User: The target is a carboxymuconolactone decarboxylase family protein from Streptomycetaceae, and the binder is a minibinder of 65 residues.
Target sequence: MSTPSDPATPDAATELPSADSRDTPGTRDTPGTRDTPGTRDIRGVHGASDAHDAAETRQDRLQRGMGMLDRVVGEGGRQVIDSLADISPDLGHHIVAWAFGDIYTRPQLALRDRQLVTLGMLTALGGCEPQLDVHINAALNVGLSAEEIVEALLHSAVYCGMPKALNATAVAKKVFAEHGLLARPEKPGDAAHGVPEQRLPGEGVPRQAGPG
Starting binder sequence: GKEEYVKYLFDKTKELIKEQGIDADEEQAKVKFHQYIYPKLKKAGYKISEEEKKELRDAFVEYLQ

Folding the sequences together gives this model.
């Protein structure tokens, strides 16, 4: 029972400091270690979100969200929302108002960092190719380079495995081709996931358009 | 007309790049063209061949330089 410096009794460690906290001046009383004003009530976190906690109308949140959607996702984001109008307009509303209006507008993470997190999560989920298409476009739009996006997908393979990283990389390849960001033309069989069909609108068309 | 609208879109998209604080390199010019300029031209009803699309994209890259 002669314990090392780490007793196995967590309650004893917690309870001992709390019982004696009023009388433990020298060892724990450095100004910045225990008594920072925000430590007890996490004021830093709350203060950072105050602009979003103002009393807002449903329309105000929607308007803010539409602006952020356009800034982050561009026209493709609007198309996704429009595609929901005939089946689940409420899902579209929550995507715009909550995800883009309330969450994406928060200052604690820059938009590029939010897209890196998003790409990692969608890759790890798997089966999210349509969402990966949208969010790889968004990552480019908020300033991530094609190189940085490829690196993020490579990095994600460490935690989600090769099949999911390969699937995400194939989506990125398709998106980069659409933007003219690939160094060489796609070959048949290397086209985007699913159906890299040469029966697409003629092989010469992509090749001829490719020089530009 | 179309040419006037293209110039408007170039100007507005350049403003967006500045507001985002993003480097206006060739890669970002292509991204912004594909995501902001081209879709708005299509939405306005203009017919843009693949060849014209590339010419307009290259023009925007040059415009930002």
């Amino acid at each position: 029972m002669s314990t090392p410096s780490d007793p196995a009794t967590p309650d004893a460690a917690t309870e001992l400091p709390s019982a004696d906290s009023r009388d433990t001046p020298g060892t724990r009383d450095t100004p910045g270690t225990r008594d920072t004003p925000g430590t007890r009530d996490i004021r830093g976190v709350h203060g950072a979100s105050d602009a979003h906690d103002a009393a807002e109308t449903r329309q105000d949140r929607l308007q803010r969200g539409m602006g952020m959607l356009d800034r982050v996702v561009g026209e493709g984001g609007r198309q996704v929302i429009d595609s929901l109008a005939d089946i689940s307009p409420d899902l579209g509303h929550h995507i715009v108002a909550w995800a883009f209006g309330d969450i994406y507008t928060r200052p604690q993470l820059a938009l590029r960092d939010r897209q890196l997190v998003t790409l990692g999560m969608l890759t790890a989920l798997g089966g999210c190719e349509p969402q990966l298409d949208v969010h790889i476009n968004a990552a480019l739009n908020v300033g991530l380079s094609a190189e940085e996006i490829v690196e993020a997908l490579l990095h994600s393979a460490v935690y989600c495995g090769m099949p999911k990283a390969l699937n995400a990389t194939a989506v990125a390849k398709k998106v980069f081709a659409e933007h003219g960001l690939l160094a060489r033309p796609e070959k048949p069989g290397d086209a985007a996931h699913g159906v890299p069909e040469q029966r697409l609108p003629g092989e010469g068309v992509p090749r001829q358009a490719g020089p530009g | 007309g179309k040419e006037e609208y293209v110039k408007y879109l170039f100007d507005k998209t350049k403003e967006l790049i500045k507001e985002q604080g993003i480097d206006a390199d060739e890669e970002q010019a292509k991204v912004k063209f594909h995501q902001y300029i081209y879709p708005k031209l299509k939405k306005a009803g203009y017919k843009i061949s693949e060849e014209e699309k590339k010419e307009l994209r290259d023009a925007f890259v040059e415009y930002l330089q």
Every structure and every change in binding discussed here is computed with a structure prediction model, and none of it is measured in the lab. The first mutant carries Lys43Asn, near the end of the binder's helix 2. What happens?

Expert: Lys43 makes only slight contact with the target's Glu75. The change is predicted to leave binding about where it was, so the starting design remains the current lead. Asn43 forms a hydrogen bond with Glu75, but one polar contact traded for another probably adds little here.

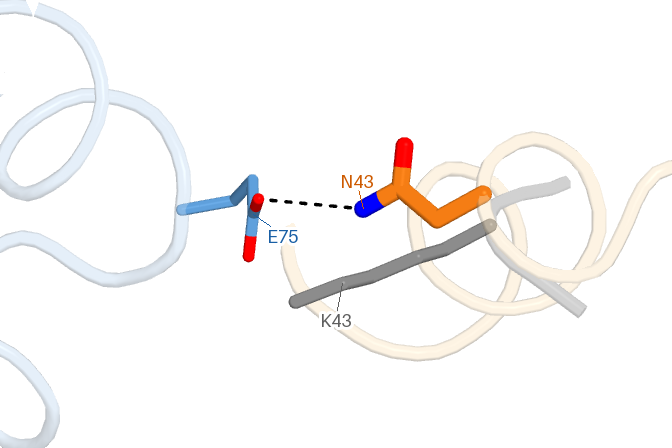
Lys43Asn in close-up, with the old side chain in gray, the new one in orange and the target's Glu75 in blue. The close-ups each come from a single predicted structure, whose polar contacts are dashed; some don't hold up in repeat predictions, and the text doesn't count them.

User: Next, two changes go onto the starting design together: Lys12Glu in helix 1 and Asp58Glu in helix 3. What do they do?

Expert: Neither Lys12 nor Asp58 has a steady contact with the target. Even so, the mutant is predicted to strengthen binding, and it becomes the current lead. The new glutamates don't touch the target either, so the contacts offer no explanation, and the pair can't be split into separate effects.

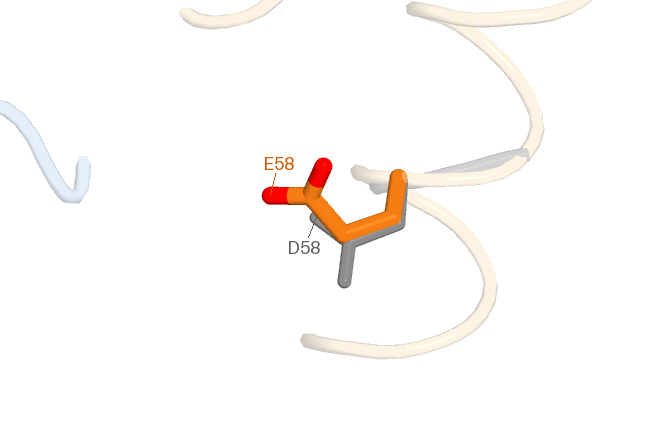
Asp58Glu, with the old binder laid onto the new pose; no target residue is close enough to be drawn.

User: With both glutamates in place, the next mutant has His34Thr and Pro39Tyr, both in helix 2. How does it compare?

Expert: His34 rests against the target's Glu178 and His179, and its side chain hydrogen-bonds to the backbone of Glu178. Pro39 sits against Glu75. By the model, this mutant is far less likely to bind, and the lead stays. The binder can no longer be placed reliably, so there are no new contacts to read. Threonine is smaller than histidine and may not fill its place, though the tyrosine could be equally to blame.

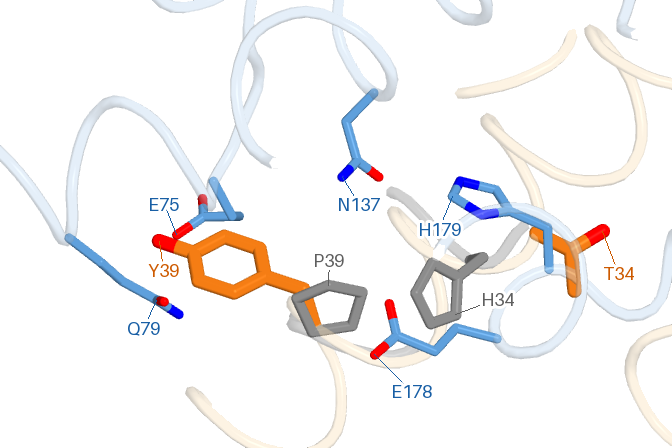
His34Thr and Pro39Tyr, laid onto the earlier design's pose, near the target's Glu75, Gln79, Asn137, Glu178 and His179.

User: What about Glu19Ser in helix 1 together with Tyr36Pro in helix 2?

Expert: Glu19 only grazes the target's Arg71. Tyr36 does much more: its side chain hydrogen-bonds to the backbone of Asp70 and Arg71 and to Asn141, and it lies against Gly74 and Asn141. The model predicts much weaker binding, with no dependable placement of the binder, and the lead is unchanged. Proline has neither an aromatic ring nor a hydroxyl, which probably matters, but Ser19 came along too.

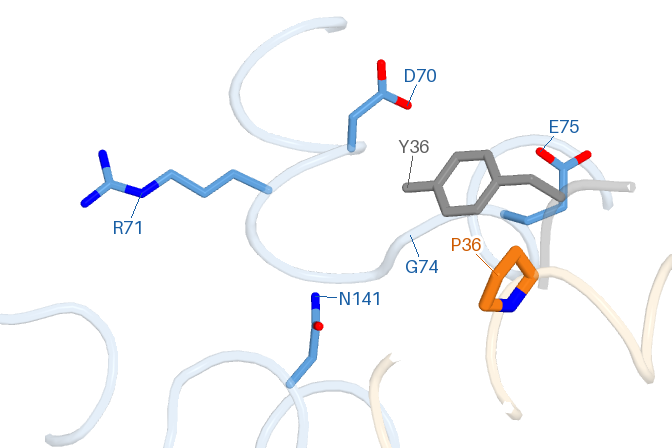
Tyr36Pro beside the target's Asp70, Arg71, Gly74, Glu75 and Asn141.

User: Now Glu27Lys and Lys30Arg, one turn apart in helix 2. Better or worse?

Expert: Glu27 touches the target's Ser145 and Leu181, and its side chain hydrogen-bonds to the backbone of Ala146. Lys30 leans on Leu181. Together the changes are predicted to make no real difference, so the lead holds. The pose shifts: Lys27 now meets Leu181 and Val205 and hydrogen-bonds to the backbone of Val205, while Arg30 just brushes His179 and Gly180. Elsewhere, Gln35 gains hydrogen bonds to Val73 and Glu75, but Gln20 and His34 lose theirs to Arg71 and Glu178. Gains and losses may simply offset each other.

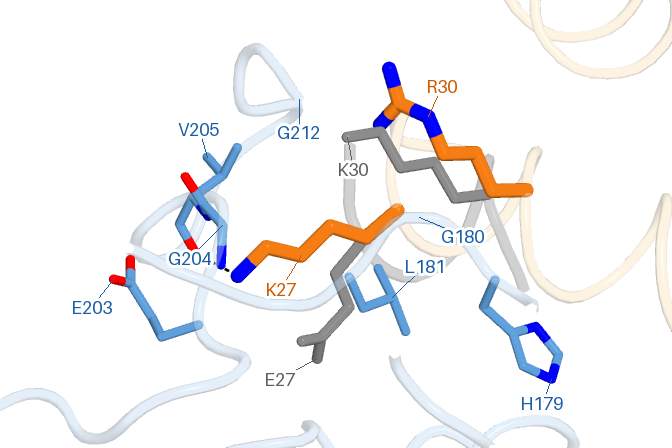
Glu27Lys and Lys30Arg near the target's His179, Gly180, Leu181 and Val205.

User: Back at position 34, suppose His34Arg is the only change to the lead. The target's Glu178 is right there.

Expert: It is, and His34 already contacts both Glu178 and His179 and hydrogen-bonds to the backbone of Glu178. With arginine, binding is predicted to weaken greatly, so the lead stays. Arg34 keeps all those contacts and even adds a salt bridge with Glu178. But the pose shifts: Lys32 loses a hydrogen bond with Asn141, and Gln35 loses those to the Asn137 backbone and His179. Arginine's extra size may be what disturbs its neighbors.

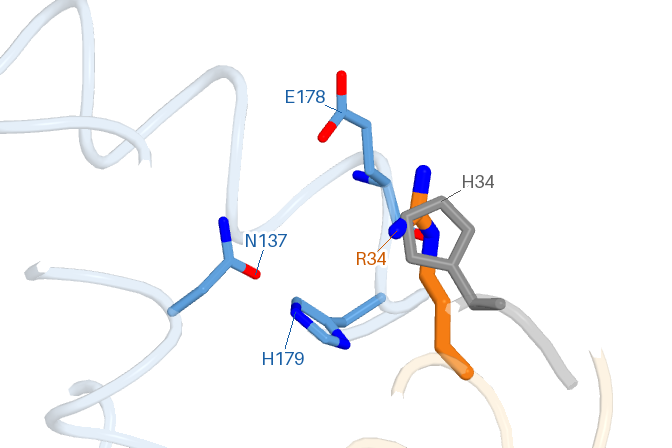
His34Arg beside the target's Asn137, Glu178 and His179.

User: The next mutant pairs Gln20Asn, at the end of helix 1, with Lys30Trp in helix 2. What is the result?

Expert: Gln20's side chain hydrogen-bonds to the backbone of the target's Arg71 and Asn141, and Lys30 rests on Leu181. The mutant is much less likely to bind, by the model, and isn't carried forward. Asn20 still bonds with Arg71 but no longer with Asn141, perhaps because its side chain is shorter. Trp30 covers Gly180 and Leu181, yet His34 loses its contact with Glu178. The two effects can't be told apart.

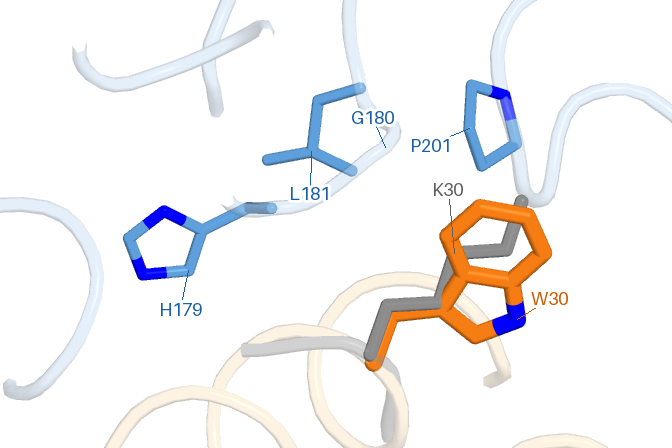
Lys30Trp near the target's His179, Gly180, Leu181 and Pro201.

User: How about Lys32Asn, alone, in the middle of helix 2?

Expert: Lys32 hydrogen-bonds to the target's Asn141 twice over, to its backbone and to its side chain. Losing the lysine is predicted to weaken binding severely, and the lead stands. The model finds no trustworthy placement for this mutant. Asparagine is shorter and uncharged, so it probably can't stand in for lysine here.

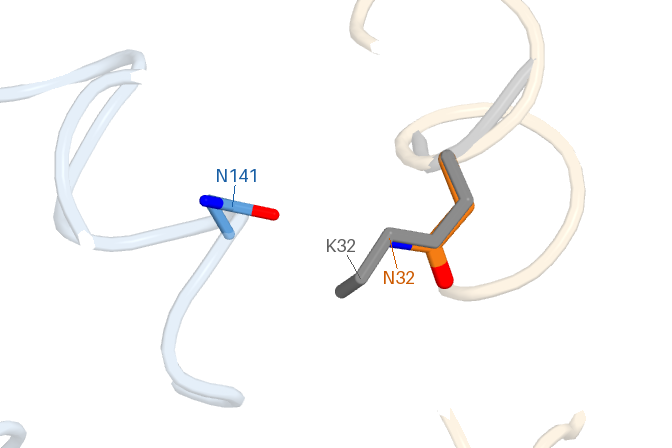
Lys32Asn, laid onto the earlier design's pose, beside the target's Asn141.

User: Glu27Lys came up earlier with Lys30Arg. What if it is made by itself?

Expert: The starting point is the same: Glu27 against the target's Ser145 and Leu181, with a hydrogen bond to the backbone of Ala146. This time the drop in predicted binding is large, and the lead is kept. Lys27 touches only Leu181, and Gln35 loses its bond to the Asn137 backbone as the pose shifts. In the earlier pair, Lys27 found a new bond at Val205; here nothing replaces the one to Ala146, which may be the difference.

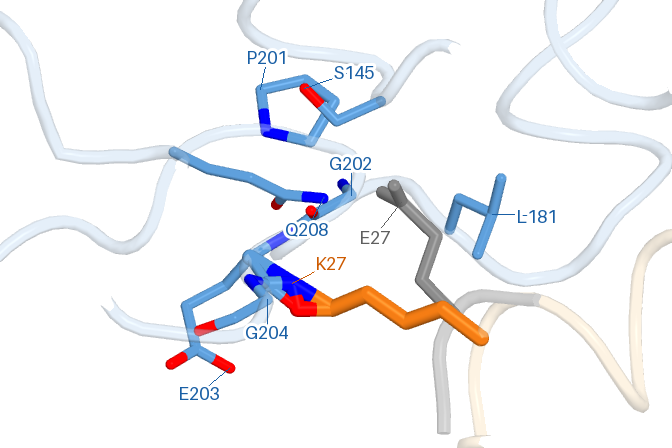
Glu27Lys near the target's Ser145, Leu181, Pro201 and Glu203.

User: And a milder swap there, Glu27Gln, combined with Lys53Ala in helix 3?

Expert: Glu27's contacts are as before, and Lys53 only skims the target's Glu178. The pair is predicted to weaken binding, plainly though not drastically, so the lead remains. Gln27 keeps Ser145 and Leu181 and hydrogen-bonds to the backbone of both Leu144 and Ala146, while Ala53 touches nothing. Gln35 and Lys40 even gain contacts. The contacts therefore don't explain the loss; the removal of two charges might contribute.

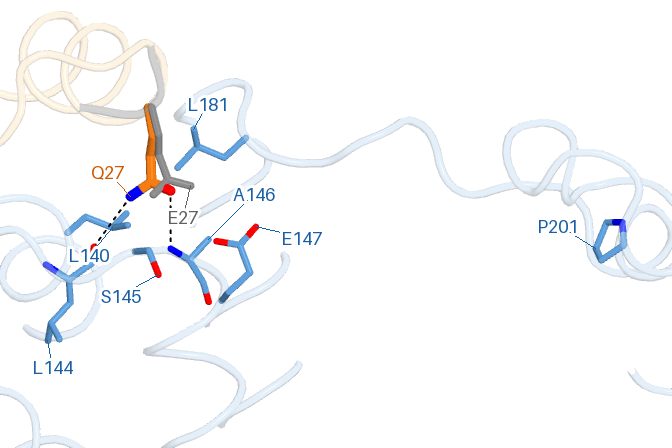
Glu27Gln near the target's Leu144, Ser145, Ala146 and Leu181.

User: What about Asp23Tyr, in the loop before helix 2, with Glu26Val at the start of that helix?

Expert: Neither Asp23 nor Glu26 has a steady contact with the target. The mutant is less likely to bind, by the model, and the lead doesn't change. Tyr23 and Val26 make no steady contact either. The pose shifts, costing Gln20 its hydrogen bond to the Arg71 backbone, while Gln35 gains bonds with Glu75 and Asn137. That mixed picture leaves the result unexplained.

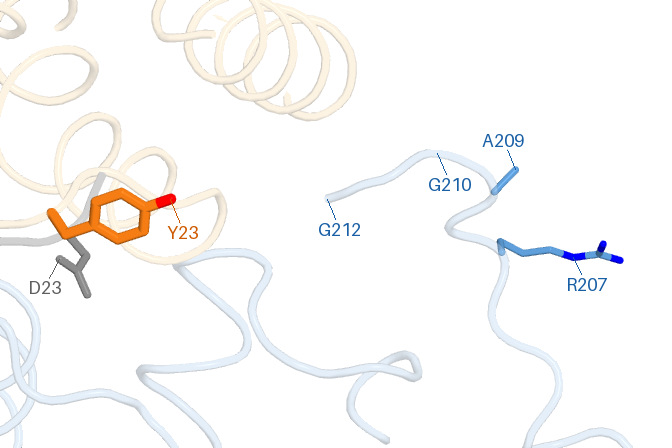
Asp23Tyr near the target's Arg207, Ala209, Gly210 and Gly212.

User: Next come Ile22Phe, in the same loop, and Gln35Ala in helix 2. Does this pair help or hurt?

Expert: Ile22 sits against the target's Val142 and Gly143. Gln35 touches Asn137 and Asn141 and hydrogen-bonds to the Asn137 backbone and to His179. Giving up those side-chain bonds might look costly, yet the mutant is predicted to strengthen binding and becomes the current lead. Phe22 covers the same two residues, and Ala35 keeps only a backbone-to-backbone hydrogen bond with Glu75. The pose shifts, and Lys40 now meets Glu75. Phenylalanine's larger nonpolar surface may help, but the pair doesn't show which change matters.

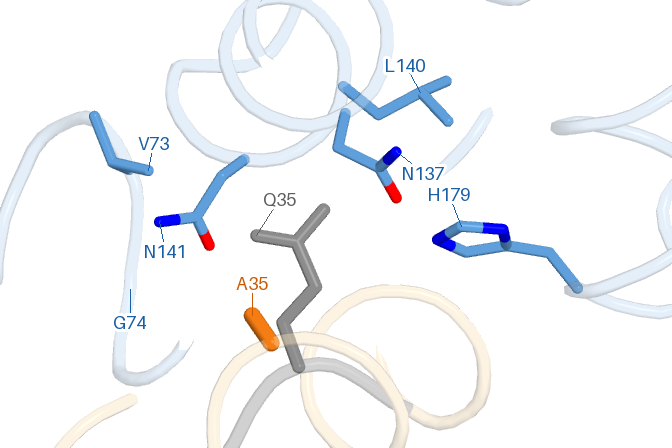
Gln35Ala beside the target's Val73, Asn137, Asn141 and His179.

User: Position 35 is now alanine. What does Ala35Met do on its own?

Expert: Ala35 offers the target just that backbone bond with Glu75. With methionine, the model predicts stronger binding again, and this mutant is the new current lead. Met35 keeps the backbone bond and reaches Val73, Asn137, Asn141 and His179. Nearby, Gln28 regains a bond to the Leu140 backbone, and Val31 and His34 recover contacts with His179 and Glu178. A longer nonpolar side chain likely fills space that alanine leaves empty.

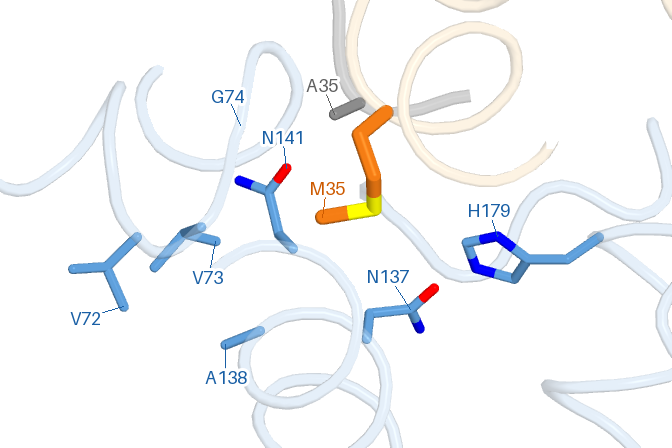
Ala35Met among the target's Val73, Asn137, Asn141 and His179.

User: From this lead, Pro39Asn is tried alone. A proline within a helix looks replaceable.

Expert: Pro39 lies against the target's Glu75. Replacing it is predicted to weaken binding by a wide margin, so the proline stays in the lead. Asn39 still touches Glu75, so the direct contact doesn't account for the loss. The pose shifts, though: Gln20 comes away from Arg71, and Met35 loses its backbone bond with Glu75. The harm may come through that movement.

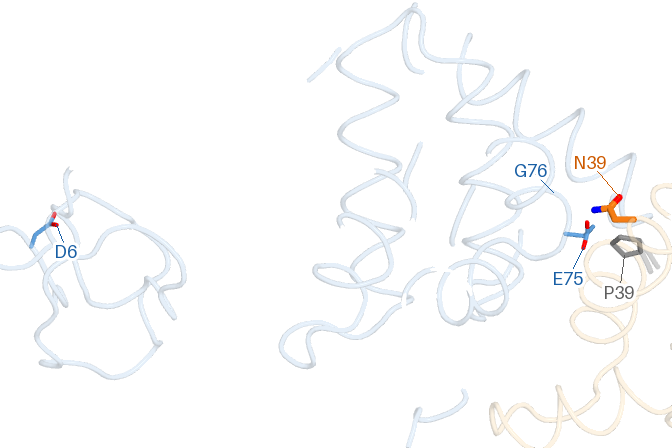
Pro39Asn near the target's Asp6, Glu75 and Gly76.

User: And Val31Phe with His34Leu, both in helix 2?

Expert: Val31 nestles against the target's Leu140, Asn141 and His179, and His34 holds its usual place at Glu178 and His179. The double mutant is far less likely to bind, by the model, and the lead stays put. No reliable pose emerges. Leucine can't make histidine's side-chain hydrogen bond, and phenylalanine is bulkier than valine; either could be responsible.

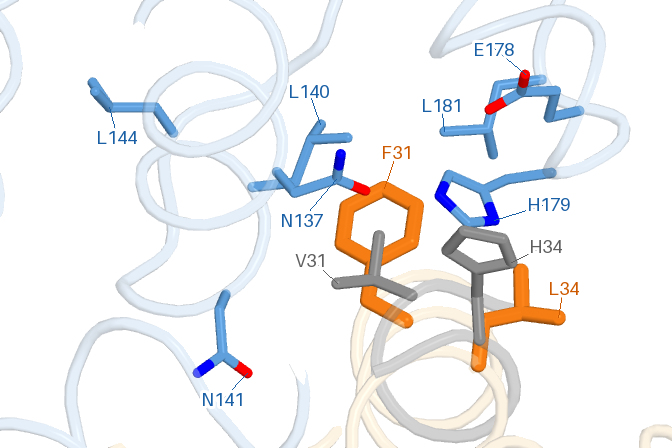
Val31Phe and His34Leu near the target's Leu140, Asn141, Glu178 and His179.

User: Then Gln20His in helix 1 with Lys53Met in helix 3. What changes?

Expert: In this lead, Gln20 rests on the target's Arg71, and Lys53's side chain hydrogen-bonds to the backbone of Glu178. The pair is predicted to weaken binding, a clear step down, and isn't adopted. His20 stays on Arg71 and adds a hydrogen bond, whereas Met53 touches nothing. Methionine can't replace lysine's hydrogen bond, which may count, although Arg57 picks up a similar one.

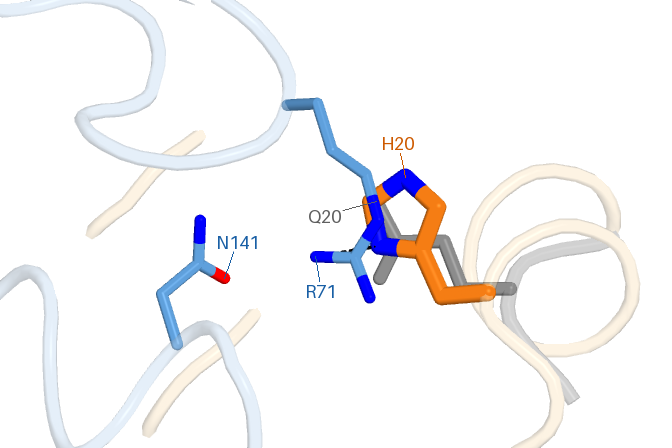
Gln20His beside the target's Arg71 and Asn141.

User: Position 43 returns with Lys43Val. What does the lysine do now?

Expert: In the current lead, Lys43 forms a salt bridge with the target's Glu75. Removing it is predicted to leave binding essentially level, so the lead is retained. Val43 merely grazes Gln79, and the pose shifts. The salt bridge seems to contribute little, in keeping with the result for Asn43.

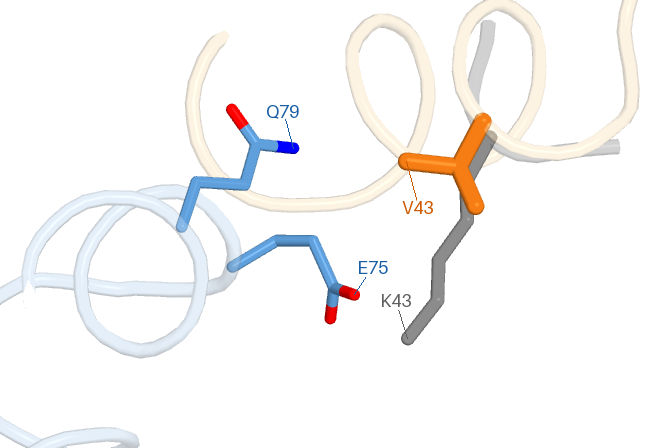
Lys43Val near the target's Glu75 and Gln79.

User: Which design is best overall, then?

Expert: It is the lead that gained Met35. It differs from the start by Lys12Glu, Ile22Phe, Gln35Met and Asp58Glu, and it is predicted to bind far more strongly than the starting design.
Best binder sequence: GKEEYVKYLFDETKELIKEQGFDADEEQAKVKFHMYIYPKLKKAGYKISEEEKKELREAFVEYLQ

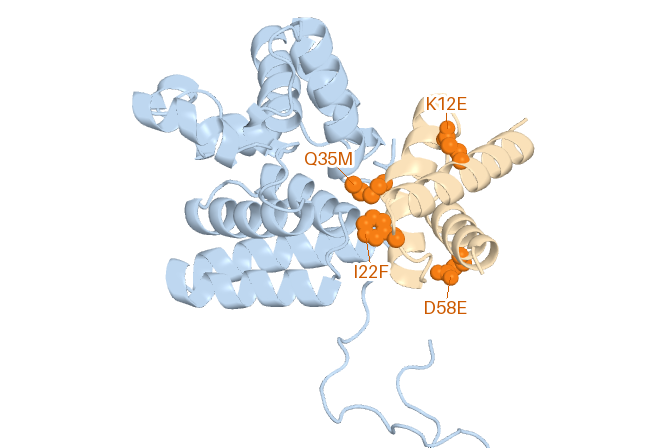
The whole final complex, with the target in pale blue, the binder in pale orange and the side chains that differ from the start as orange spheres.

User: What does this target want from a binder?

Expert: Mostly, the predictions favor a well-fitted helix 2. Position 35 suits a long nonpolar side chain: methionine beats alanine in a direct comparison. Position 32 wants lysine for the target's Asn141, and position 34 wants histidine at Glu178 and His179, since arginine alone does great harm there. Proline is favored at 39, where asparagine alone is costly.

Other positions carry more doubt. Glutamate looks best at 27: lysine alone is harmful, but it breaks even beside Arg30, and glutamine was tested only with Ala53. Tyr36, with its ring and hydroxyl, and compact Val31 appear worth keeping, though each was changed only alongside another residue. The same goes for Gln20 and Lys53, whose replacements all sit in weaker pairs. In the loop, a large nonpolar residue at 22 is promising but not isolated. Position 43 tolerates change.

What to avoid is trading fit for one attractive contact: Arg34 gains a salt bridge and still loses badly. Residues away from the interface also deserve care, because Glu12 with Glu58 helps and Tyr23 with Val26 hurts, for reasons the contacts don't reveal.